Designing a minibinder against a DUF7344 domain-containing protein from Haladaptatus

Target sequence: MLANVYRRHILHYFYGTEVESATLSELSSHVQTTLAEECEEYRIRLRLHHQHLPKLADHNVIDYDRRSETVRYWGSSQLETLLSLTASNNHS
Starting design, a 64-residue minibinder: MSRRERRRALRDRLRRLPGQAGLFRLVLRDTLAEGNPDMQVARYLRSAIPQTYREIAEVRRQLA

Predicted starting complex, target first:
Amino acid sequence: MLANVYRRHILHYFYGTEVESATLSELSSHVQTTLAEECEEYRIRLRLHHQHLPKLADHNVIDYDRRSETVRYWGSSQLETLLSLTASNNHS
Amino acid sequence: MSRRERRRALRDRLRRLPGQAGLFRLVLRDTLAEGNPDMQVARYLRSAIPQTYREIAEVRRQLA
Repeated sequence: MLANVYRRHILHYFYGTEVESATLSELSSHVQTTLAEECEEYRIRLRLHHQHLPKLADHNVIDYDRRSETVRYWGSSQLETLLSLTASNNHS
Repeated sequence: MSRRERRRALRDRLRRLPGQAGLFRLVLRDTLAEGNPDMQVARYLRSAIPQTYREIAEVRRQLA
């Protein structure tokens, strides 16, 4: 699950900004910028929409409304502690 | 907070906690499979997983 760099950065977006919701477009832009991805944002958007957001939603970490393309984050203190421990992996 | 609102919050938490436990178990497995495992992460998860299951049991008691 968190071995995937896209999914880690999605969760760190919510953790780092303390927002409870974001659109698919906001998350795609974040991933593109943070990972310095050379692929076009629409390819990242398709990967998030079809693969990564559904996978996170399967664990009830987020809710993803495919029609509005809106993500709601369900943080917990234990999840946020885990994310803080793994934050250094995003830089290496 | 009303009794009705408190029970709704407990049911919402009970819906989410099994998913959290599954995620933590998956991350622990992946961490331990690394060539140089991050033992701080592994140690945390070994504590957090039983705590998540204890929280599930506690929420169920409060909803009984």

Nothing here was measured in a lab: the structures are computed models, and each effect is called from a structure prediction model's own score for the interface.

Step 1. The starting design is the first parent. Its D38 sits in the loop between the binder's two helices and has no steady contact with the target. What does D38N do, trading a charged side chain for a neutral one of nearly the same size?

Result: D38N scores level with the parent, so the swap is not carried forward. N38 gains an H-bond to the target's N89, where D38 had nothing lasting. One extra polar contact at the rim is apparently not enough to shift the prediction.

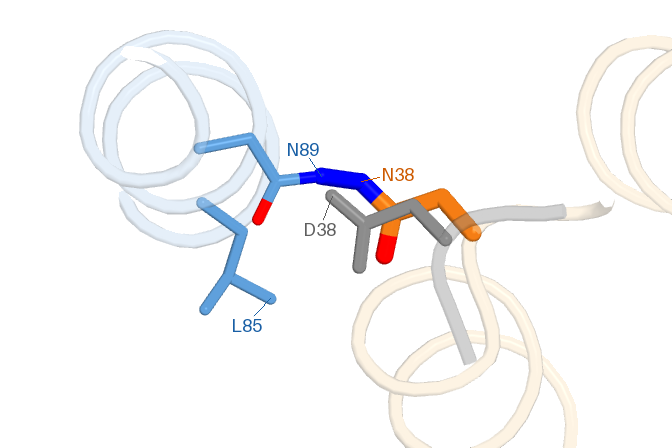
Close-up of D38N, with the old side chain in gray, the new one in orange and the target's L85 and N89 in blue. The close-ups each come from a single predicted structure, whose polar contacts are dashed; only those that persist from model to model count as bonds in the text.

Step 2. L26 lies on helix 1 of the binder, against the target's M1. What happens with L26S, which replaces a large greasy side chain with a small polar one?

Result: L26S is predicted to boost binding, and it becomes part of the parent. L26 packed on the target's M1; S26 instead makes an H-bond to the backbone of M1. Nearby, the binder's D30 now also packs on the target's A3. A likely reason is that serine's hydroxyl can pair with exposed backbone, which leucine cannot do.

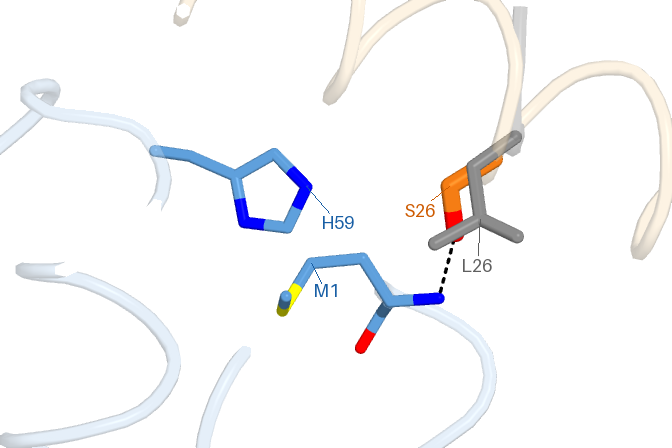
Close-up of L26S beside the target's M1 and H59.

Step 3. Two swaps on helix 2 come together: Q40E and L45H. In the parent, Q40 packs on the target's L85 and L45 on the target's L82. How does the pair fare?

Result: Q40E with L45H is far less likely to bind, by the model, and the parent stays. The variant's placement is too uncertain for its new contacts to be read, so only the old ones can guide us. Histidine is more polar than leucine and probably a poorer partner for L82, but the two swaps cannot be separated here.

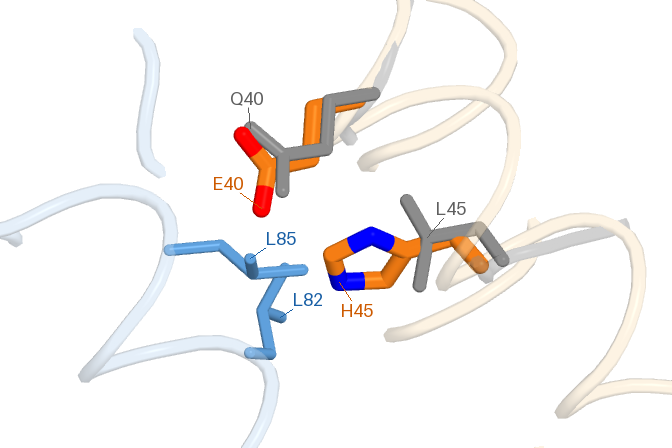
Close-up of Q40E and L45H, laid onto the earlier design's pose, with the target's L82 and L85.

Step 4. R16E reverses a charge on helix 1, and Q40H changes helix 2. R16 is a busy residue in the parent: it packs on the target's N60 and W74, makes an H-bond to the backbone of N60 and forms a salt bridge with D63. What does the pair do?

Result: With R16E and Q40H together, the modelled interaction gets much weaker, so neither is kept. E16 holds no steady contact with the target, and H40 only brushes L85, on which Q40 packed. D30 also loses its packing on A3. A negative E16 cannot form a salt bridge with the negative D63, which probably contributes, though Q40H may share the blame.

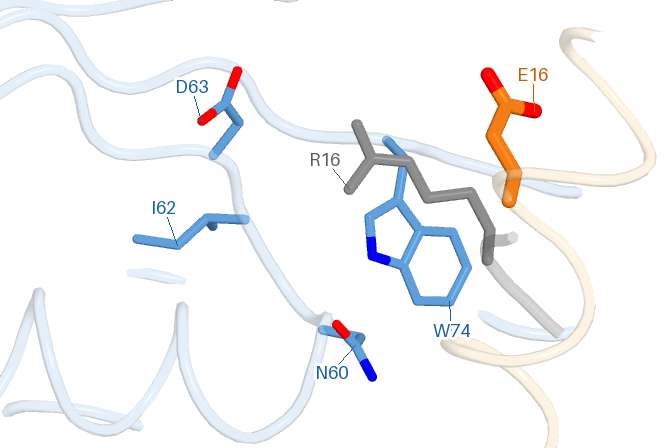
Close-up of R16E with the target's N60, I62, D63 and W74.

Step 5. Helix 2 takes two neighboring swaps, Y44Q and L45R. Y44 packs on the target's T81, L82 and L85 and makes an H-bond to the backbone of Q78, while L45 packs on L82. Can longer, more polar side chains do the same work?

Result: Y44Q plus L45R scores below the parent, which is retained. Q44 keeps only the packing on L85, and R45 merely grazes T86. The binder's Q20 picks up new contacts with H59, N60 and V61, but they do not make up the difference; D30 and Q40 each lose a packing contact. The likely reason is that polar or charged groups cover the target's leucines less well, and the blame stays shared.

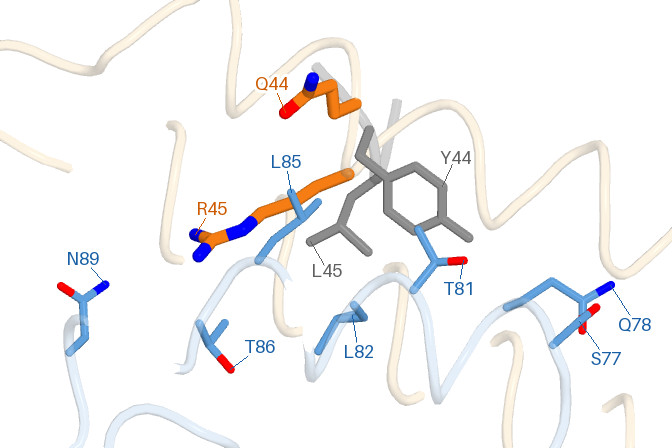
Close-up of Y44Q and L45R with the target's S77, Q78, T81, L82, L85, T86 and N89.

Step 6. V41L adds a little greasy bulk on helix 2, where V41 lightly touches the target's L82, L85 and T86. Y44N comes with it, putting a short polar side chain in place of the tyrosine. What is the combined effect?

Result: V41L with Y44N is predicted to diminish binding sharply, and the parent is unchanged. The model gives no trustworthy placement for the variant. What is at stake is mostly Y44's packing on T81, L82 and L85 and its H-bond to the backbone of Q78. Asparagine is probably too small to cover that much surface, but V41L has not been tested alone.

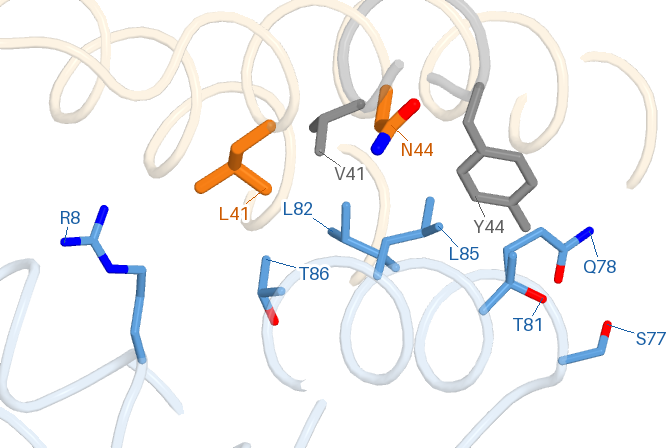
Close-up of V41L and Y44N with the target's R8, S77, Q78, T81, L82, L85 and T86.

Step 7. D30, near the end of helix 1, makes an H-bond to the backbone of the target's M1 and packs on A3. What does D30V do, alone, with a greasy side chain in place of the acid?

Result: D30V scores far below the parent and is dropped. V30 has no steady contact with the target, and S26 loses its own H-bond to the backbone of M1. Valine's side chain cannot form H-bonds, which likely explains the loss at M1. As the only swap in this step, it carries the whole predicted effect.

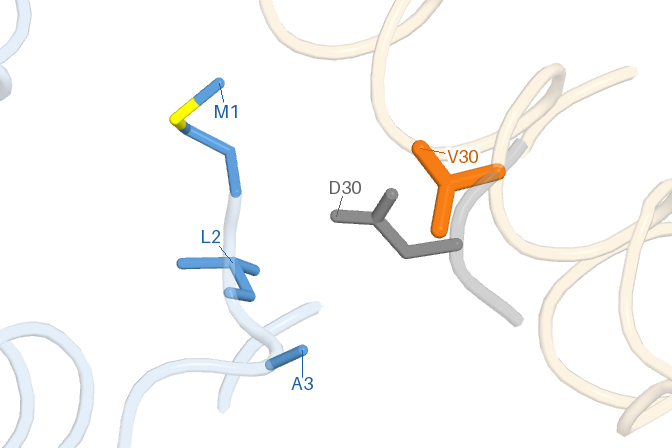
Close-up of D30V with the target's M1, L2 and A3.

Step 8. F24, on helix 1, packs on the target's Q78, L79 and L82. Would F24M, a flexible greasy side chain without a ring, serve as well?

Result: F24M alone makes the modelled interaction much weaker, and the parent keeps its phenylalanine. M24 still packs on Q78 but no longer on L79 or L82, and D30 loses its packing on A3. Staying greasy is evidently not enough; the broad aromatic ring probably covers this patch better.

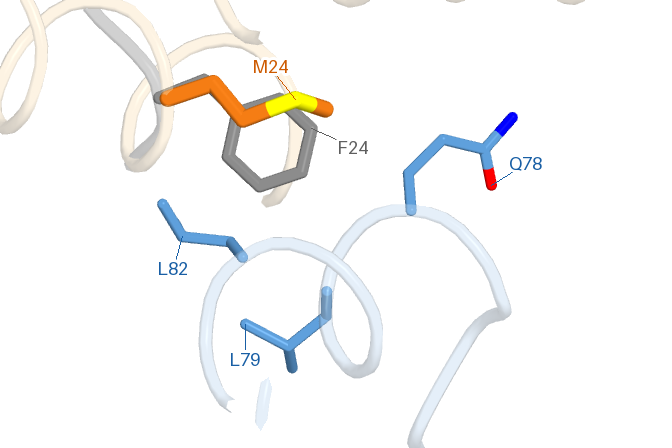
Close-up of F24M with the target's Q78, L79 and L82.

Step 9. Helix 1 receives D12G, at a spot that only grazes the target's W74, and L23F, where L23 packs on M1 and H59. What does a bare glycine plus a new aromatic ring bring?

Result: D12G and L23F together are more likely to bind, by the model, and both are carried forward. F23 packs on M1, L2, L11, H59, V61 and L79, a much wider set than L23 reached. G12 has no steady contact, and R16 loses its salt bridge with D63, so that bridge is not essential to a good score. The larger ring is the likelier source of the gain, though D12G came along with it.

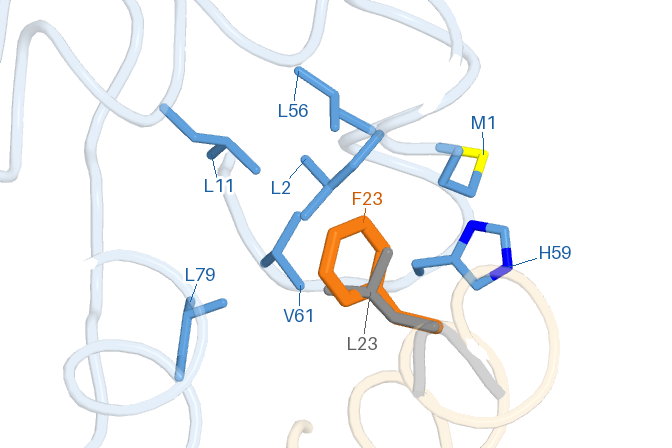
Close-up of L23F with the target's M1, L2, L11, L56, H59, V61 and L79.

Step 10. The new parent is tested with F23H and S26M, both on helix 1. One makes the ring smaller and more polar; the other returns a greasy side chain to position 26. How does the pair score?

Result: F23H with S26M scores below the parent, so F23 and S26 remain. H23 packs only on H59 and V61, losing M1, L2, L11 and L79. M26 packs on H59 but gives up the H-bond to the backbone of M1, and D30 loses its H-bond there too. A more polar ring is probably less at home in this greasy pocket, yet S26M may also matter.

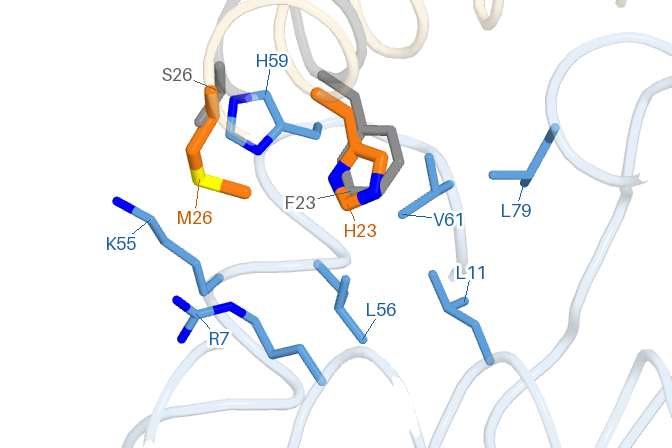
Close-up of F23H and S26M with the target's R7, L11, K55, L56, H59, V61 and L79.

Step 11. V27I makes a small change on helix 1, where V27 packs on the target's L2 and L82. Y44K puts a positive charge on helix 2 at the tyrosine position. What do they do together?

Result: V27I plus Y44K is predicted to diminish binding severely, and neither is adopted. No reliable placement comes out of the model, so new contacts cannot be compared. V27I keeps the greasy character and adds little bulk, which makes Y44K the more natural suspect: it gives up a ring that packs on Q78, T81, L82 and L85. That remains an inference, since the pair was not split.

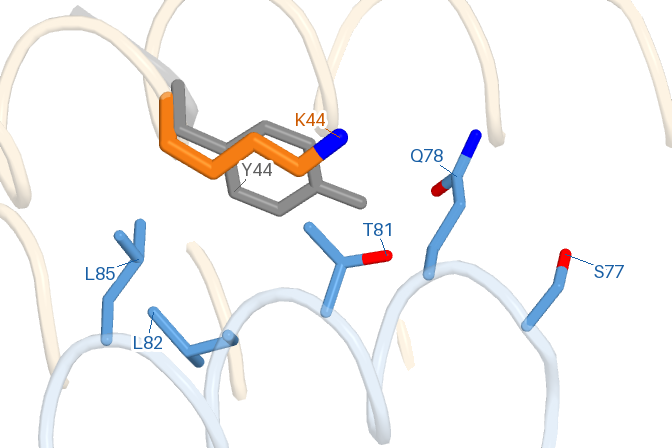
Close-up of Y44K with the target's S77, Q78, T81, L82 and L85.

Step 12. Now helix 2 takes two negative charges at once, Q40E and Y44E. Both positions face the target's L85. Does the interface tolerate them?

Result: Q40E and Y44E leave the score about where it was, and the parent stands. E40 still packs on L85. E44 keeps T81 and L85 but loses its packing on Q78 and L82 and the H-bond to the backbone of Q78. Meanwhile Q20 gains H-bonds to the backbones of N60 and W74, which may offset the loss.

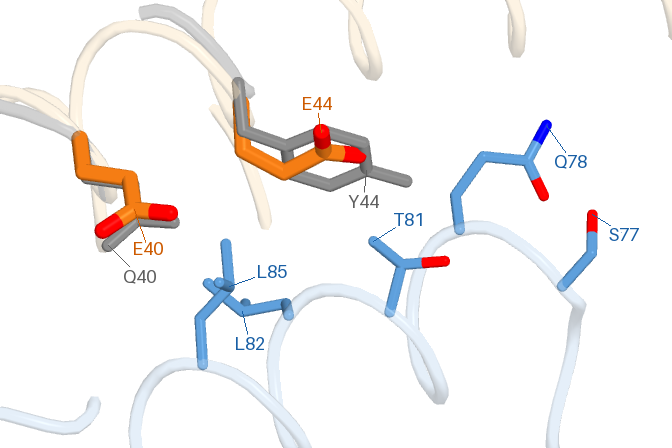
Close-up of Q40E and Y44E with the target's S77, Q78, T81, L82 and L85.

Step 13. A42 is on helix 2 but has no steady contact with the target. What does the slightly larger A42V change?

Result: A42V makes no real difference to predicted binding, so the parent keeps alanine. V42 has no steady contact either. A small greasy swap away from the target would be expected to matter little.

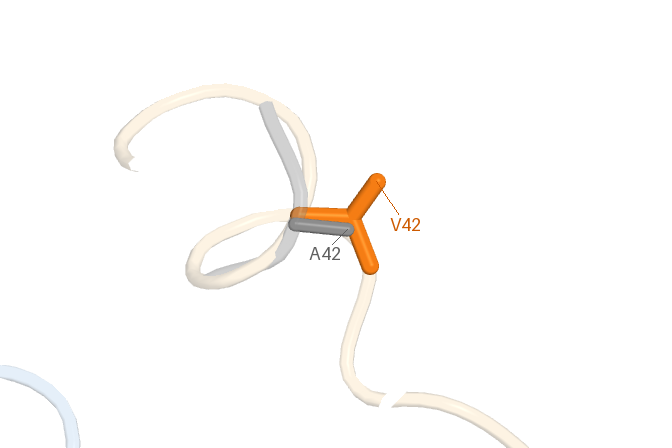
Close-up of A42V, where no target residue is close enough to be drawn.

Step 14. R15E reverses a charge on helix 1, where R15's contact is an H-bond from its own backbone to the target's N60. Y44H, on helix 2, trades one polar aromatic ring for a smaller one. What happens?

Result: The modelled interaction gets stronger with R15E and Y44H, and both join the parent. H44 keeps every contact Y44 had: the H-bond to the backbone of Q78 and the packing on Q78, T81, L82 and L85. E15 only grazes N60. Q20 trades its H-bond to S76 for ones to the backbones of N60 and W74, and A48 now packs on Q78. Those gains may help, but the contacts do not show which swap is responsible.

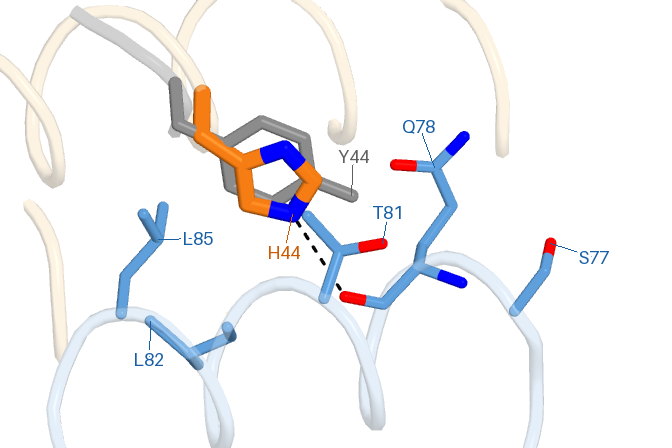
Close-up of Y44H with the target's S77, Q78, T81, L82 and L85.

Step 15. F23M and D30N both fall on helix 1. The first removes a ring but stays greasy; the second removes a charge but stays polar. How much do these milder changes matter?

Result: F23M with D30N is far less likely to bind, by the model, and both are rejected. The variant's pose is too doubtful to read. In the parent, F23 packs on six target residues and D30 makes an H-bond to the backbone of M1, so either loss could hurt. Methionine probably fills the space around F23 less well than a ring.

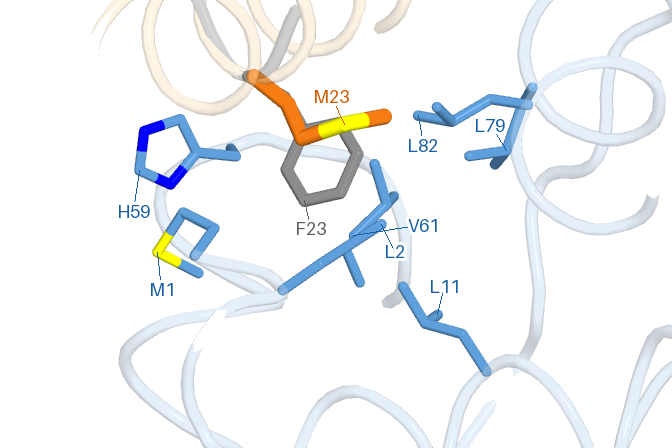
Close-up of F23M, laid onto the earlier design's pose, with the target's M1, L2, L11, H59, V61, L79 and L82.

Step 16. G19A adds a methyl group on helix 1 where G19 sits lightly against the target's H59 and N60. S26K puts a long, charged side chain where S26 now just touches M1. What does the pair do?

Result: G19A and S26K together score far below the parent, which does not change. Both original contacts are slight and the variant has no dependable pose, so the contacts leave the size of the drop unexplained. Added bulk at two snug positions is one possibility.

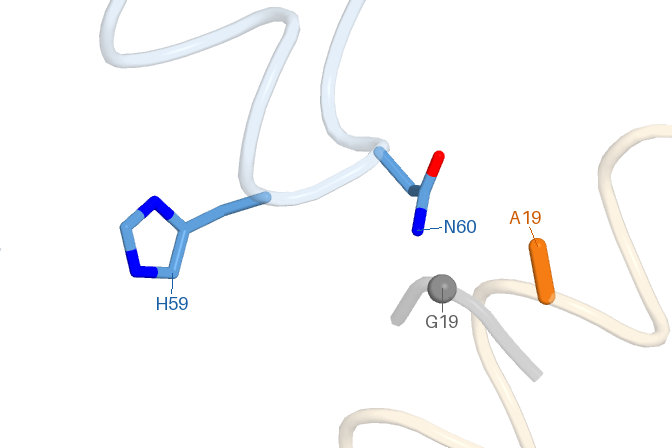
Close-up of G19A with the target's H59 and N60.

Step 17. F23K tests position 23 by itself, replacing the ring with a long, positively charged side chain. Can lysine hold this spot?

Result: F23K alone is predicted to weaken binding greatly, and F23 stays. The model cannot place the variant with confidence. F23 packs on M1, L2, L11, H59, V61 and L79, and a charged group is probably costly to bury among so many greasy side chains.

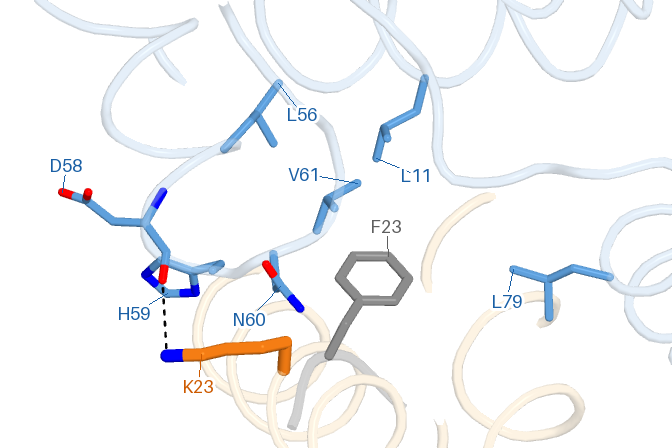
Close-up of F23K with the target's L11, L56, D58, H59, N60, V61 and L79.

Step 18. F24M returns, now on a parent that carries F23, H44 and the other adopted swaps. Does the new setting change the answer?

Result: F24M again scores below the parent, though by less than in step 8, and it is not kept. M24 just grazes Q78, while F24 packs on Q78, L79 and L82. The same inference holds: methionine likely covers this patch less well than the ring.

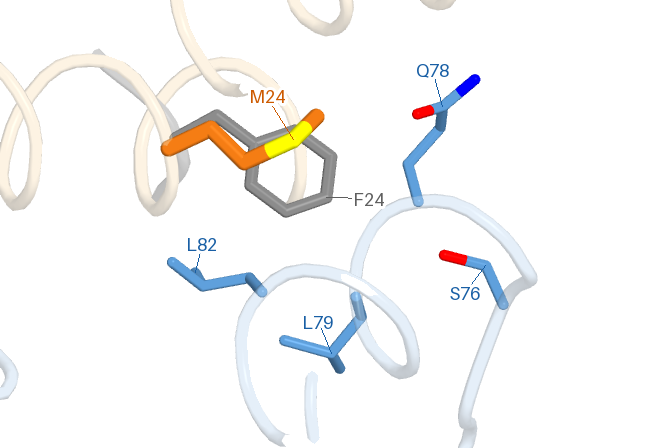
Close-up of F24M with the target's S76, Q78, L79 and L82.

The overall best is therefore the parent set in step 14, which carries D12G, R15E, L23F, L26S and Y44H. It is predicted to bind far better than the starting design, and the model is confident of its interface.

Final design: MSRRERRRALRGRLERLPGQAGFFRSVLRDTLAEGNPDMQVARHLRSAIPQTYREIAEVRRQLA

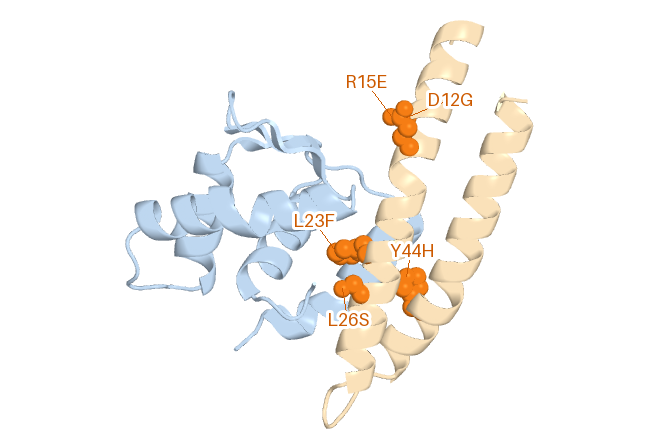
The whole final complex, with the target in pale blue, the binder in pale orange and the side chains that differ from the start as orange spheres.

What does this target want from a binder? On helix 1, the predictions favor large aromatic side chains at two neighboring positions. F23 fills the greasy pocket formed by the target's M1, L2, L11, H59, V61 and L79; lysine fails there alone, and histidine and methionine fail in pairs. F24 covers Q78, L79 and L82, and methionine falls short there twice. V27 adds greasy packing on L2 and L82.

Around that core, polar side chains meet the target's backbone. D30 reaches M1, and valine is a poor substitute. Q20 reaches N60 and W74. Position 26 favors a small serine over leucine; methionine and lysine did worse, but only alongside other swaps. R16 packs on N60 and W74, and reversing its charge looks risky, though that was tried only with Q40H.

On helix 2, position 44 does best with a ring that can also make an H-bond, as tyrosine and histidine do against Q78, T81, L82 and L85. Glutamate was tolerated there together with Q40E, while asparagine, glutamine and lysine each appeared in losing pairs. L45 should probably stay greasy against L82. What the predictions advise against, above all, is placing charge at position 23 or trimming the aromatic rings at 23 and 24.